Designing an antibody against the nucleoid-associated protein LL0120

How does an antibody grip a surface that is oily in one place and charged in the next? This site on LL0120, a nucleoid-associated protein from Lactococcus lactis subsp. lactis, mixes methionines with glutamines, glutamates and lysines along its helices and ends in a largely hydrophobic tail. Burying nonpolar groups generally pays, but polar groups that lose their water need new partners.

The target sequence: MMNMQSMMKQAQKLQKQMQVSQEEIANTTFVGKSAQDLVTVEFSGDRTLKSLDIKPDVIDPEDPETLQDMVTDAVNDALSQIEKVTEQKLGKFTKGLPF

The starting antibody Fv: VH: EVQLVESGGGLVQPGGSLRLSCAASGFTFSNFNMNWVRQAPGKGLEWVGEIRNKVLYGTTHYAESVKGRFTISRDDSKNSLYLQMNSLKTEDTAVYYCARSGFVGDVEITEGHFLNPWGQGTTVTVSS VL: DIVMTQTPLSLSVTPGQPASISCKSSQSLLGDFGLTYLNWVLQKPGQSPQRLIYEVSNRDSGVPDRFSGSGSGTDFTLKISRVEAEDVGVYYCMQYLEPPTFGQGTKLEIK

The predicted pose of the binder on its target:
Amino acid sequence: MMNMQSMMKQAQKLQKQMQVSQEEIANTTFVGKSAQDLVTVEFSGDRTLKSLDIKPDVIDPEDPETLQDMVTDAVNDALSQIEKVTEQKLGKFTKGLPF
Amino acid sequence: EVQLVESGGGLVQPGGSLRLSCAASGFTFSNFNMNWVRQAPGKGLEWVGEIRNKVLYGTTHYAESVKGRFTISRDDSKNSLYLQMNSLKTEDTAVYYCARSGFVGDVEITEGHFLNPWGQGTTVTVSS
Amino acid sequence: DIVMTQTPLSLSVTPGQPASISCKSSQSLLGDFGLTYLNWVLQKPGQSPQRLIYEVSNRDSGVPDRFSGSGSGTDFTLKISRVEAEDVGVYYCMQYLEPPTFGQGTKLEIK
Repeated sequence: MMNMQSMMKQAQKLQKQMQVSQEEIANTTFVGKSAQDLVTVEFSGDRTLKSLDIKPDVIDPEDPETLQDMVTDAVNDALSQIEKVTEQKLGKFTKGLPF
Repeated sequence: EVQLVESGGGLVQPGGSLRLSCAASGFTFSNFNMNWVRQAPGKGLEWVGEIRNKVLYGTTHYAESVKGRFTISRDDSKNSLYLQMNSLKTEDTAVYYCARSGFVGDVEITEGHFLNPWGQGTTVTVSS
Repeated sequence: DIVMTQTPLSLSVTPGQPASISCKSSQSLLGDFGLTYLNWVLQKPGQSPQRLIYEVSNRDSGVPDRFSGSGSGTDFTLKISRVEAEDVGVYYCMQYLEPPTFGQGTKLEIK
């Protein structure tokens, strides 16, 4: 017969392991880039933008849409990397632990 | 009490569209992954798809039989799960259930949560 | 996909007698944390499915202790020590190591 109190303690330890993994992701830097590296962003894994670097070559008051597109691409590149790493590190915790 | 209530089923012609809803109560909806499972008349259970919670960015996964035609979404502010069904086929005729799956969150570990509980189901009939 | 195979697909049992349902998976369901990702679901006539047993052998709240689950790896069994009239329905095993898949179901009837 299972020991419910022991199972609950094990579940609490696994919750803490999940929290540690979440914190590791949040402290990891993810670099997103546009084509030709003209726009570069750095995000922490908690989706906080840490830096944005725009090369002067894309700064054109007559064509703001190109800059907007490149920033969008760089940001989405970083966010996609965060999603992939989060799935790799946290996905296993979501499988409905028995407790 | 934990409760899931599906709605939005009905009769639709092949090629048509339908949107199902699942209203959740009695638990912190935003902490959990949510699933759709269906049962064709006189047949067994077939998983349709999953939407993850916000920690996993609401990503979705689908059974091959519905990929590209069905879209799962959620609105955590309304405690609601949705299934948008497009390009419906007669083989999509089934009772559709929503079901909670587990995420090990901070507070609610008392028993496993994978596909527990289930809603009462809503019937979709795809027929000429 | 992991294929779940149940036997038998139909059972007819005299009240008070035992019943046994076998479930085999196409690959091991032993996964992370030493857990085996196998549940049993019961669908009573006219009702929605309800989980009966989680992680091989743990009964859900309100499930009588005449129900027991066992097994490991790829081979699993649900036993009812004394079948009651209220136990009629279709029993499904299911795995959740990967995208969920269900066995074909075992219909339990009273003789």

All structures and outcomes here come from computation, and none has been measured in a laboratory. Numbering is sequential along each chain. Antibody residues are marked heavy or light, and all others belong to the target. Each round makes replacements in the best design so far, the incumbent.

Round 1 is heavy R52Q, replacing an arginine in CDR-H2 that forms a salt bridge with E87. We need a binder at least as good as the incumbent. Does this one clear that bar?

Prediction: yes, it roughly matches it, and the starting design stays. The glutamine cannot be placed reliably, but the tie suggests that the salt bridge brings little net benefit.

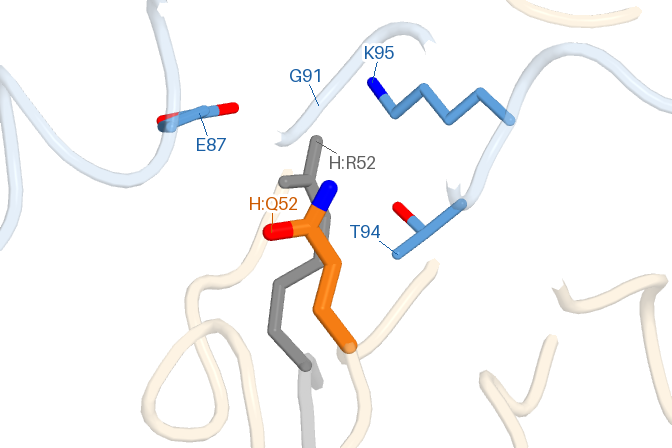
Heavy R52Q, with the old side chain in gray, the new one in orange, and target E87, G91, T94 and K95 in blue. Each close-up shows one of several predicted models, with close polar atoms joined by dashes; the text follows the consensus of the predictions, so the two can differ.

Round 2 is heavy F103K + light L97W. The phenylalanine, in CDR-H3, grazes T94, and the leucine, in CDR-L3, makes a backbone hydrogen bond to K95. Is the pair likely to strengthen binding?

Prediction: no, it probably weakens it. Neither new side chain has a dependable modelled position, so the cause remains open.

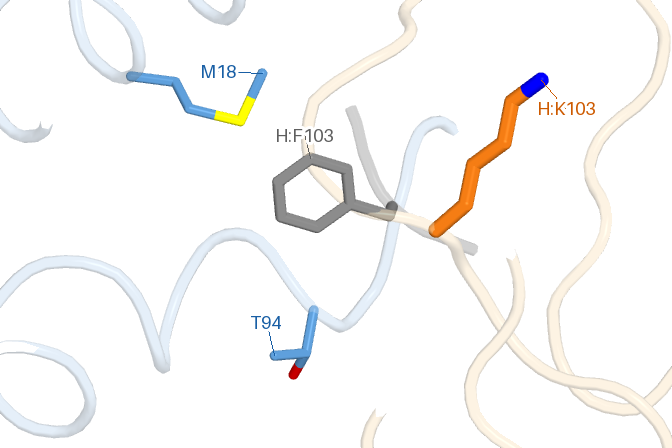
Heavy F103K with target M18 and T94.

Round 3 is heavy L115K + light L35N. The first leucine, in CDR-H3, has no consistent contact with the target, while the second, in CDR-L1, rests on P98. Would ordering this variant give us a better binder?

Prediction: yes, a far better one, which becomes the incumbent. The lysine also makes no lasting contact, and the asparagine only brushes Q10. Elsewhere some packing is lost, but heavy N35, heavy A99 and heavy S101 now meet F99. Better seating of the target's tail may explain the gain, though neither replacement can claim it alone.

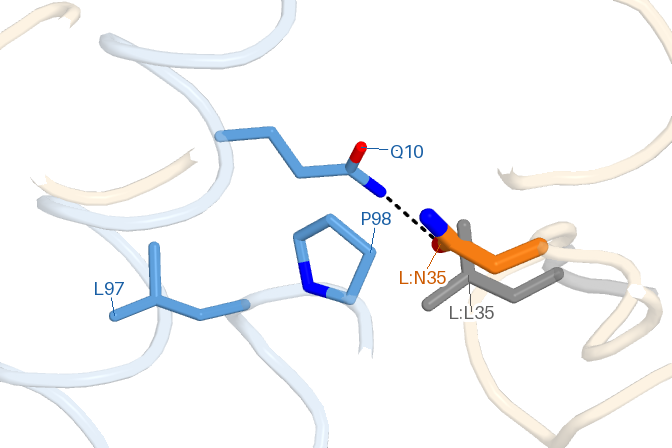
Light L35N with target Q10, L97 and P98.

Round 4 is heavy N35Y + heavy F114M. The asparagine, in CDR-H1, touches F99, and the phenylalanine, in CDR-H3, lies among target M4, M7, M8, L97 and P98. Does this variant retain less affinity than the incumbent?

Prediction: yes, far less. The tyrosine finds no steady partner, the methionine reaches M4, M8 and F99, and heavy A99 loses F99. Crowding near the tail and the loss of a broad aromatic face are both plausible causes.

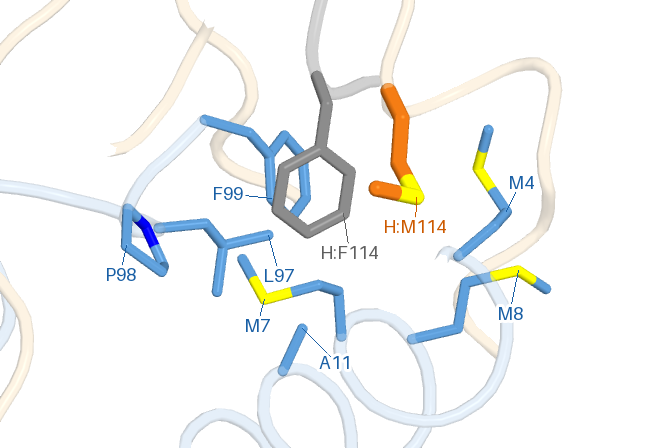
Heavy F114M with target M4, M7, M8, A11, L97, P98 and F99.

Round 5 is heavy R52Y + heavy H113M. The arginine pairs with E87, and the histidine, in CDR-H3, leans on target L97. Do these replacements reduce affinity?

Prediction: no, they raise it, and both are carried forward. The tyrosine lies against E87 and hydrogen bonds to it, heavy H61 also bonds to E87, and the methionine keeps the contact with target L97. A ring bearing a donor may suit the glutamate, and an oilier neighbour may suit the leucine, but their shares cannot be separated.

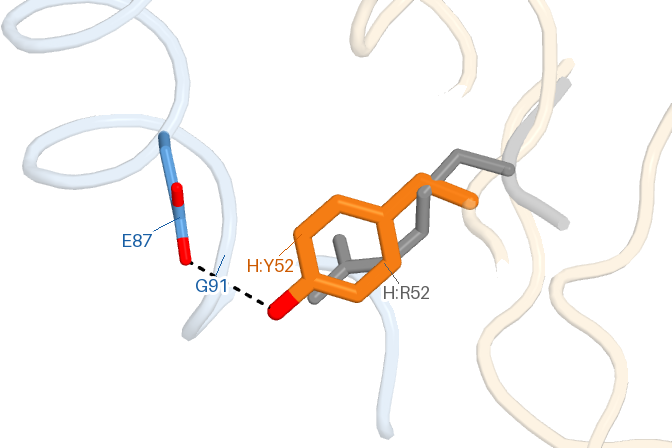
Heavy R52Y with target E87 and G91.

Round 6 is heavy F114W, enlarging the ring that sits among target M4, M7, M8, L97 and P98. Does it outperform the incumbent?

Prediction: no, they perform alike, and phenylalanine stays. Tryptophan keeps those partners and adds A11, while other antibody residues lose contacts with M7, M8 and F99. The site appears to accept a larger ring without rewarding it.

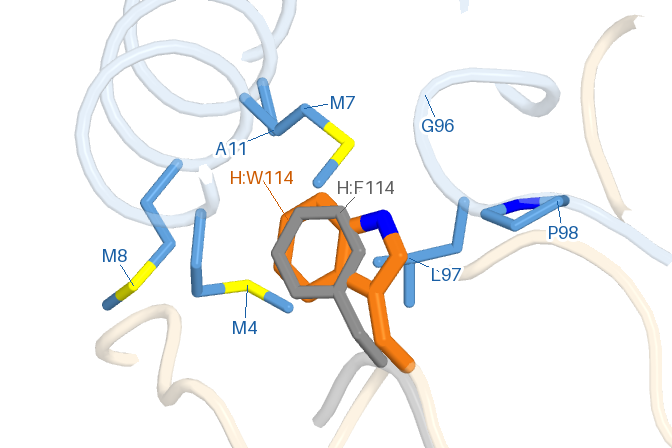
Heavy F114W with target M4, M7, M8, A11, L97 and P98.

Round 7 is heavy Y52H + heavy F103W. The tyrosine hydrogen bonds to E87, while the phenylalanine now touches target L97 and bonds backbone to backbone with T94. Is this variant at least as good as the incumbent?

Prediction: no, it falls short. Histidine still touches E87 and tryptophan still touches target L97, but both hydrogen bonds disappear. Either loss could contribute.

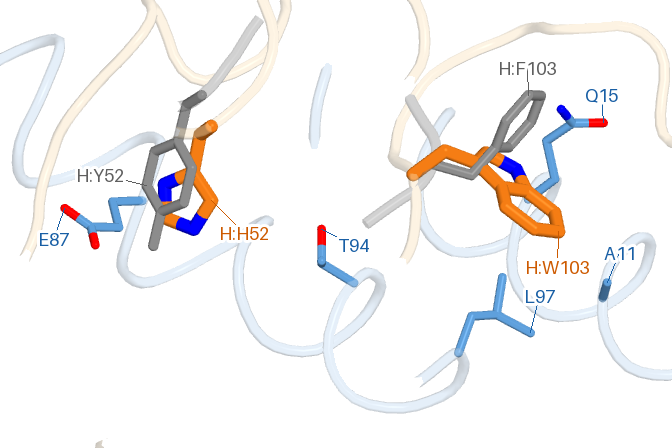
Heavy Y52H + heavy F103W with target A11, Q15, E87, T94 and L97.

Round 8 is heavy N33H + light S57V. The asparagine, in CDR-H1, just reaches T94, and the serine, in CDR-L2, just reaches M1. Is stronger binding likely?

Prediction: no, binding probably weakens. Both new side chains press more closely on those partners, but heavy Y52 trades its packing against E87 for T94, and heavy V104 loses T94. The added contacts may displace more useful ones.

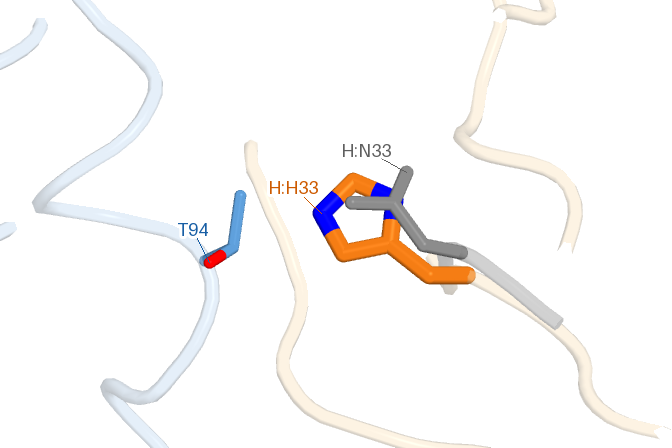
Heavy N33H with target T94.

Round 9 is heavy N33L + light R59M. The asparagine skims T94, and the arginine, in CDR-L2, skims M1. Would ordering this pair get us a better binder than we have?

Prediction: no, a worse one. Leucine settles against T94, and methionine makes no consistent contact. Again heavy Y52 stops packing against E87 and heavy V104 leaves T94, which hints at crowding around the threonine.

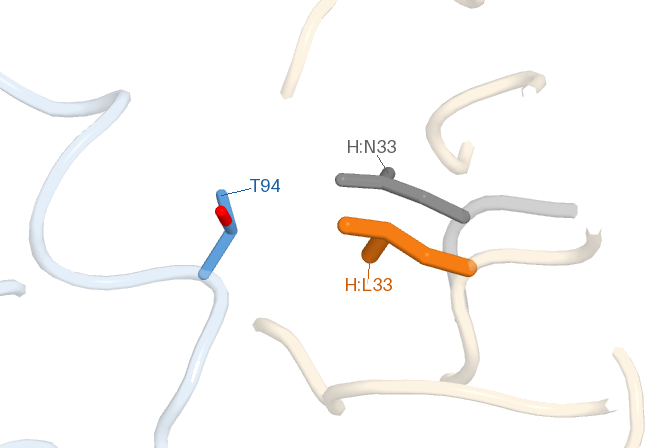
Heavy N33L with target T94.

Round 10 is light F33E + light Y37D, both in CDR-L1. The phenylalanine covers L14, K92 and F93 and makes a backbone hydrogen bond to Q10, while the tyrosine lies along K95. Does the variant retain less affinity?

Prediction: yes, far less. Glutamate keeps L14 and forms a salt bridge with K92, while aspartate only grazes K95 and G96. Acids look like natural partners for lysines, but a charge pair probably cannot repay the lost aromatic packing.

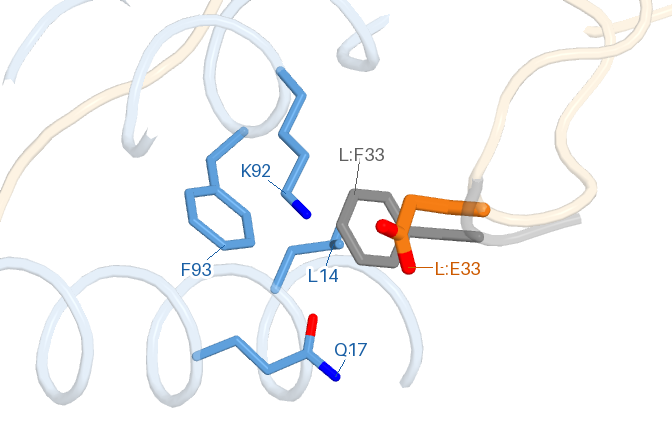
Light F33E with target L14, Q17, K92 and F93.

Round 11 is heavy Y52R + light E98K. The tyrosine touches and hydrogen bonds to E87, and the glutamate, in CDR-L3, lies at the edge of K95. Does this pair reduce affinity?

Prediction: yes, it reduces it. Arginine restores the salt bridge with E87 and bonds to T94, but heavy H61 loses its bond to E87. The new lysine remains near K95, so repulsion may contribute alongside the loss of the tyrosine.

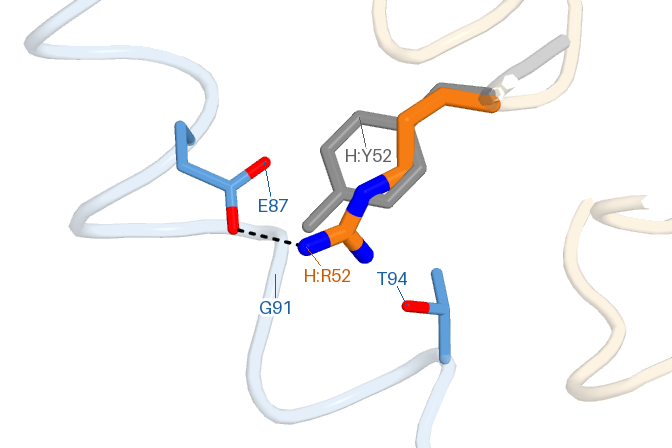
Heavy Y52R with target E87, G91 and T94.

Round 12 is heavy S101M + light S57L. The first serine, in CDR-H3, sits against F99, and the second brushes M1. Does this variant outperform the incumbent?

Prediction: no, it underperforms. Methionine reaches T94, K95 and F99, and leucine rests on M1. However, heavy F103 loses target L97, and heavy V104 loses M18 and T94, suggesting that added bulk unsettles CDR-H3.

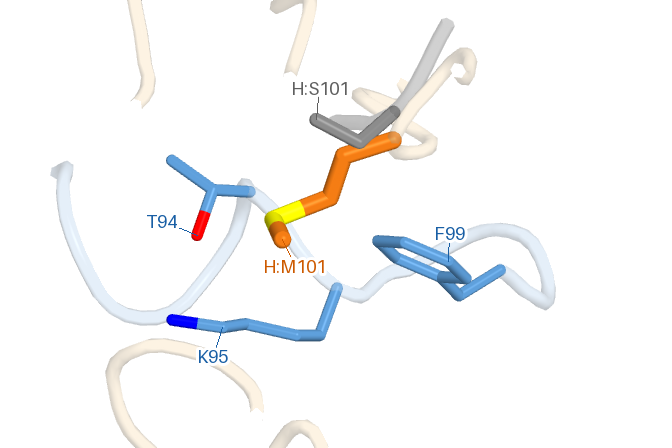
Heavy S101M with target T94, K95 and F99.

Round 13 is heavy A99V, at a CDR-H3 alanine that touches target F99. We again need something at least as good as the incumbent. Does it clear the bar?

Prediction: yes, and slightly surpasses it, becoming the new incumbent. Valine touches the same ring and gains no new partner. Its extra methyl groups may simply fill the space more snugly.

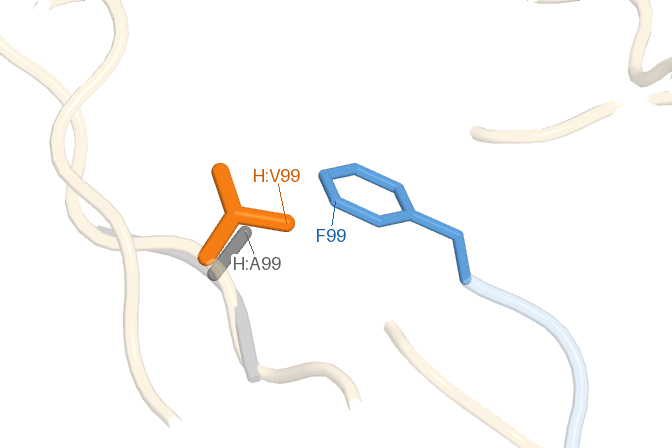
Heavy A99V with target F99.

Round 14 is heavy V55Y, at a CDR-H2 valine in glancing contact with Q22, T86 and L90. Is it likely to strengthen binding?

Prediction: no, it probably weakens it. Tyrosine lies against Q22, but heavy Y57 leaves I82 and E83 while bonding to the backbone of G45, and heavy S101 loses F99. The ring seems to fit only at the expense of existing packing.

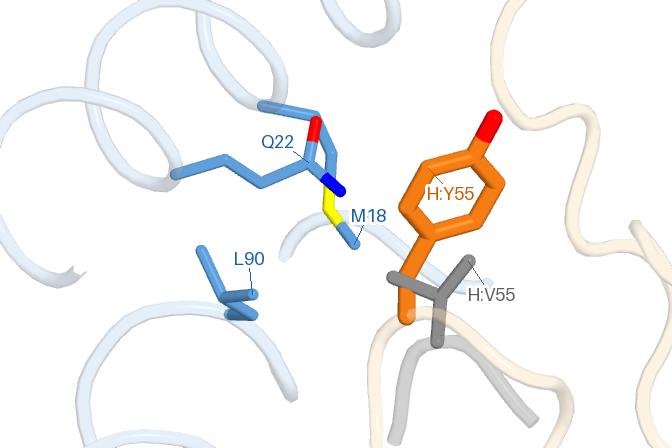
Heavy V55Y with target M18, Q22 and L90.

Round 15 is heavy G105Q, at a CDR-H3 glycine whose backbone hydrogen bonds to Q15. Would ordering it give us a better binder?

Prediction: no, an equivalent one, so glycine stays. Glutamine keeps that bond and adds another to Q22, but heavy V104 loses M18 and T94. The gains and losses may cancel.

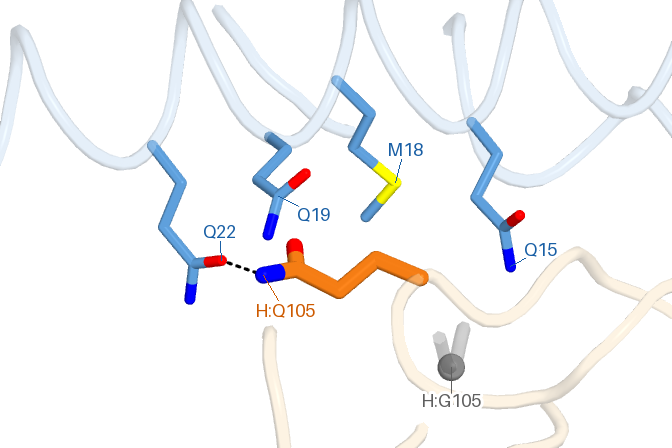
Heavy G105Q with target Q15, M18, Q19 and Q22.

Round 16 is heavy N33L + heavy E111W. The asparagine grazes T94, and the glutamate, in CDR-H3, rests on M4. Does this variant retain less affinity than the incumbent?

Prediction: yes, it retains less. Leucine meets T94 and tryptophan spreads over M4, Q5 and M8, but heavy F114 loses M4 and heavy V107 loses its backbone bond to Q15. The larger side chains may be competing with neighbours that were already well placed.

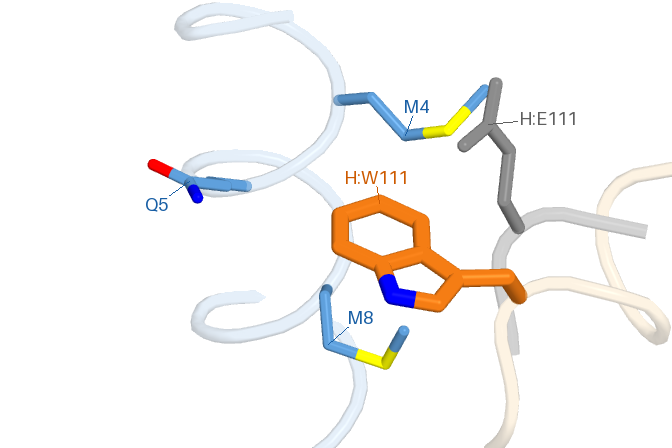
Heavy E111W with target M4, Q5 and M8.

Round 17 is heavy N33D + heavy Y57I. The asparagine just reaches T94, while the tyrosine, in CDR-H2, spans R47, I82, E83 and T86. Does the pair reduce affinity?

Prediction: no, it leaves it about as it is, and the incumbent stays. Aspartate remains at the fringe of T94, and isoleucine keeps only R47. New contacts from heavy T59 to E83 and from heavy V55 to M18 may compensate.

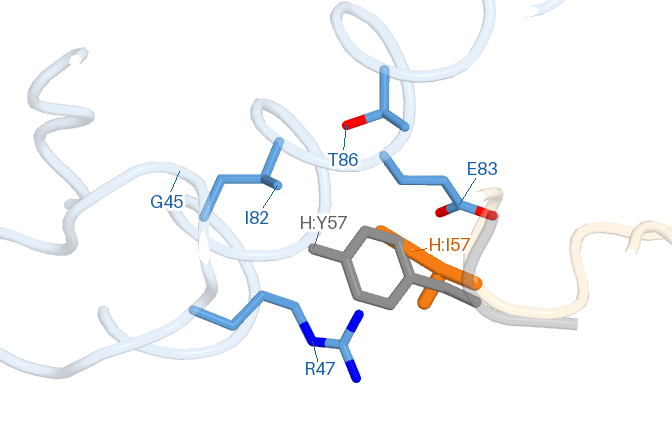
Heavy Y57I with target G45, R47, I82, E83 and T86.

The best design overall is the incumbent from round 13, carrying heavy R52Y + heavy A99V + heavy H113M + heavy L115K + light L35N. It is predicted to bind far better than the start, and its interface is modelled with confidence.

Its sequence: VH: EVQLVESGGGLVQPGGSLRLSCAASGFTFSNFNMNWVRQAPGKGLEWVGEIYNKVLYGTTHYAESVKGRFTISRDDSKNSLYLQMNSLKTEDTAVYYCVRSGFVGDVEITEGMFKNPWGQGTTVTVSS VL: DIVMTQTPLSLSVTPGQPASISCKSSQSLLGDFGNTYLNWVLQKPGQSPQRLIYEVSNRDSGVPDRFSGSGSGTDFTLKISRVEAEDVGVYYCMQYLEPPTFGQGTKLEIK

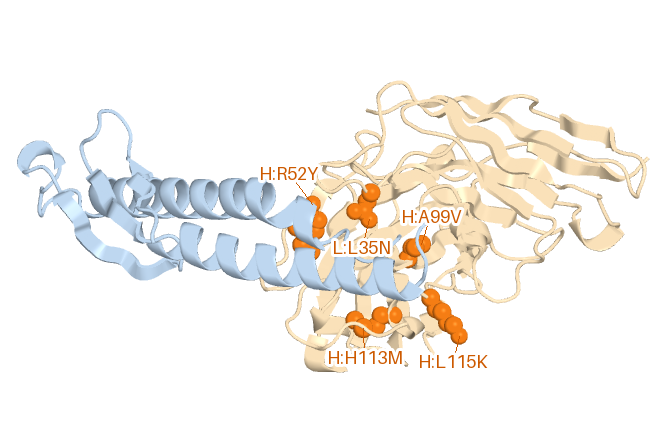
The whole final complex, with the target in pale blue, the antibody in pale orange, and side chains that differ from the start as orange spheres.

So what does this target want from a binder? The predictions favor a close fit around its terminal F99, lined by modest side chains at heavy N35, heavy V99 and heavy S101 together with light M94, light Y96 and light P100. Valine at heavy 99 is the only improvement isolated by a single replacement, and it is slight. The large predicted gain comes with polar residues in place of the leucines at heavy 115 and light 35, tested only together.

The predictions also favor an aromatic ring at heavy 114, bridging the target's early methionines and its tail, and the aromatic pair of light F33 and light Y37 against L14, K92, F93 and K95. Tyrosine at heavy 52, hydrogen bonding to E87, does well in combination with methionine at heavy 113 against target L97. Backbone hydrogen bonds to Q15, T94 and K95 add to the modelled grip, while the ring at heavy 57 appears replaceable.

They weigh against making that light-chain aromatic pair acidic and against tyrosine at heavy 55. Less certainly, because these replacements come in pairs, they weigh against bulkier side chains at heavy 33, heavy 35, heavy 101 and light 57, and against giving up heavy F103. On this surface, a new contact has to be judged together with the contacts it displaces.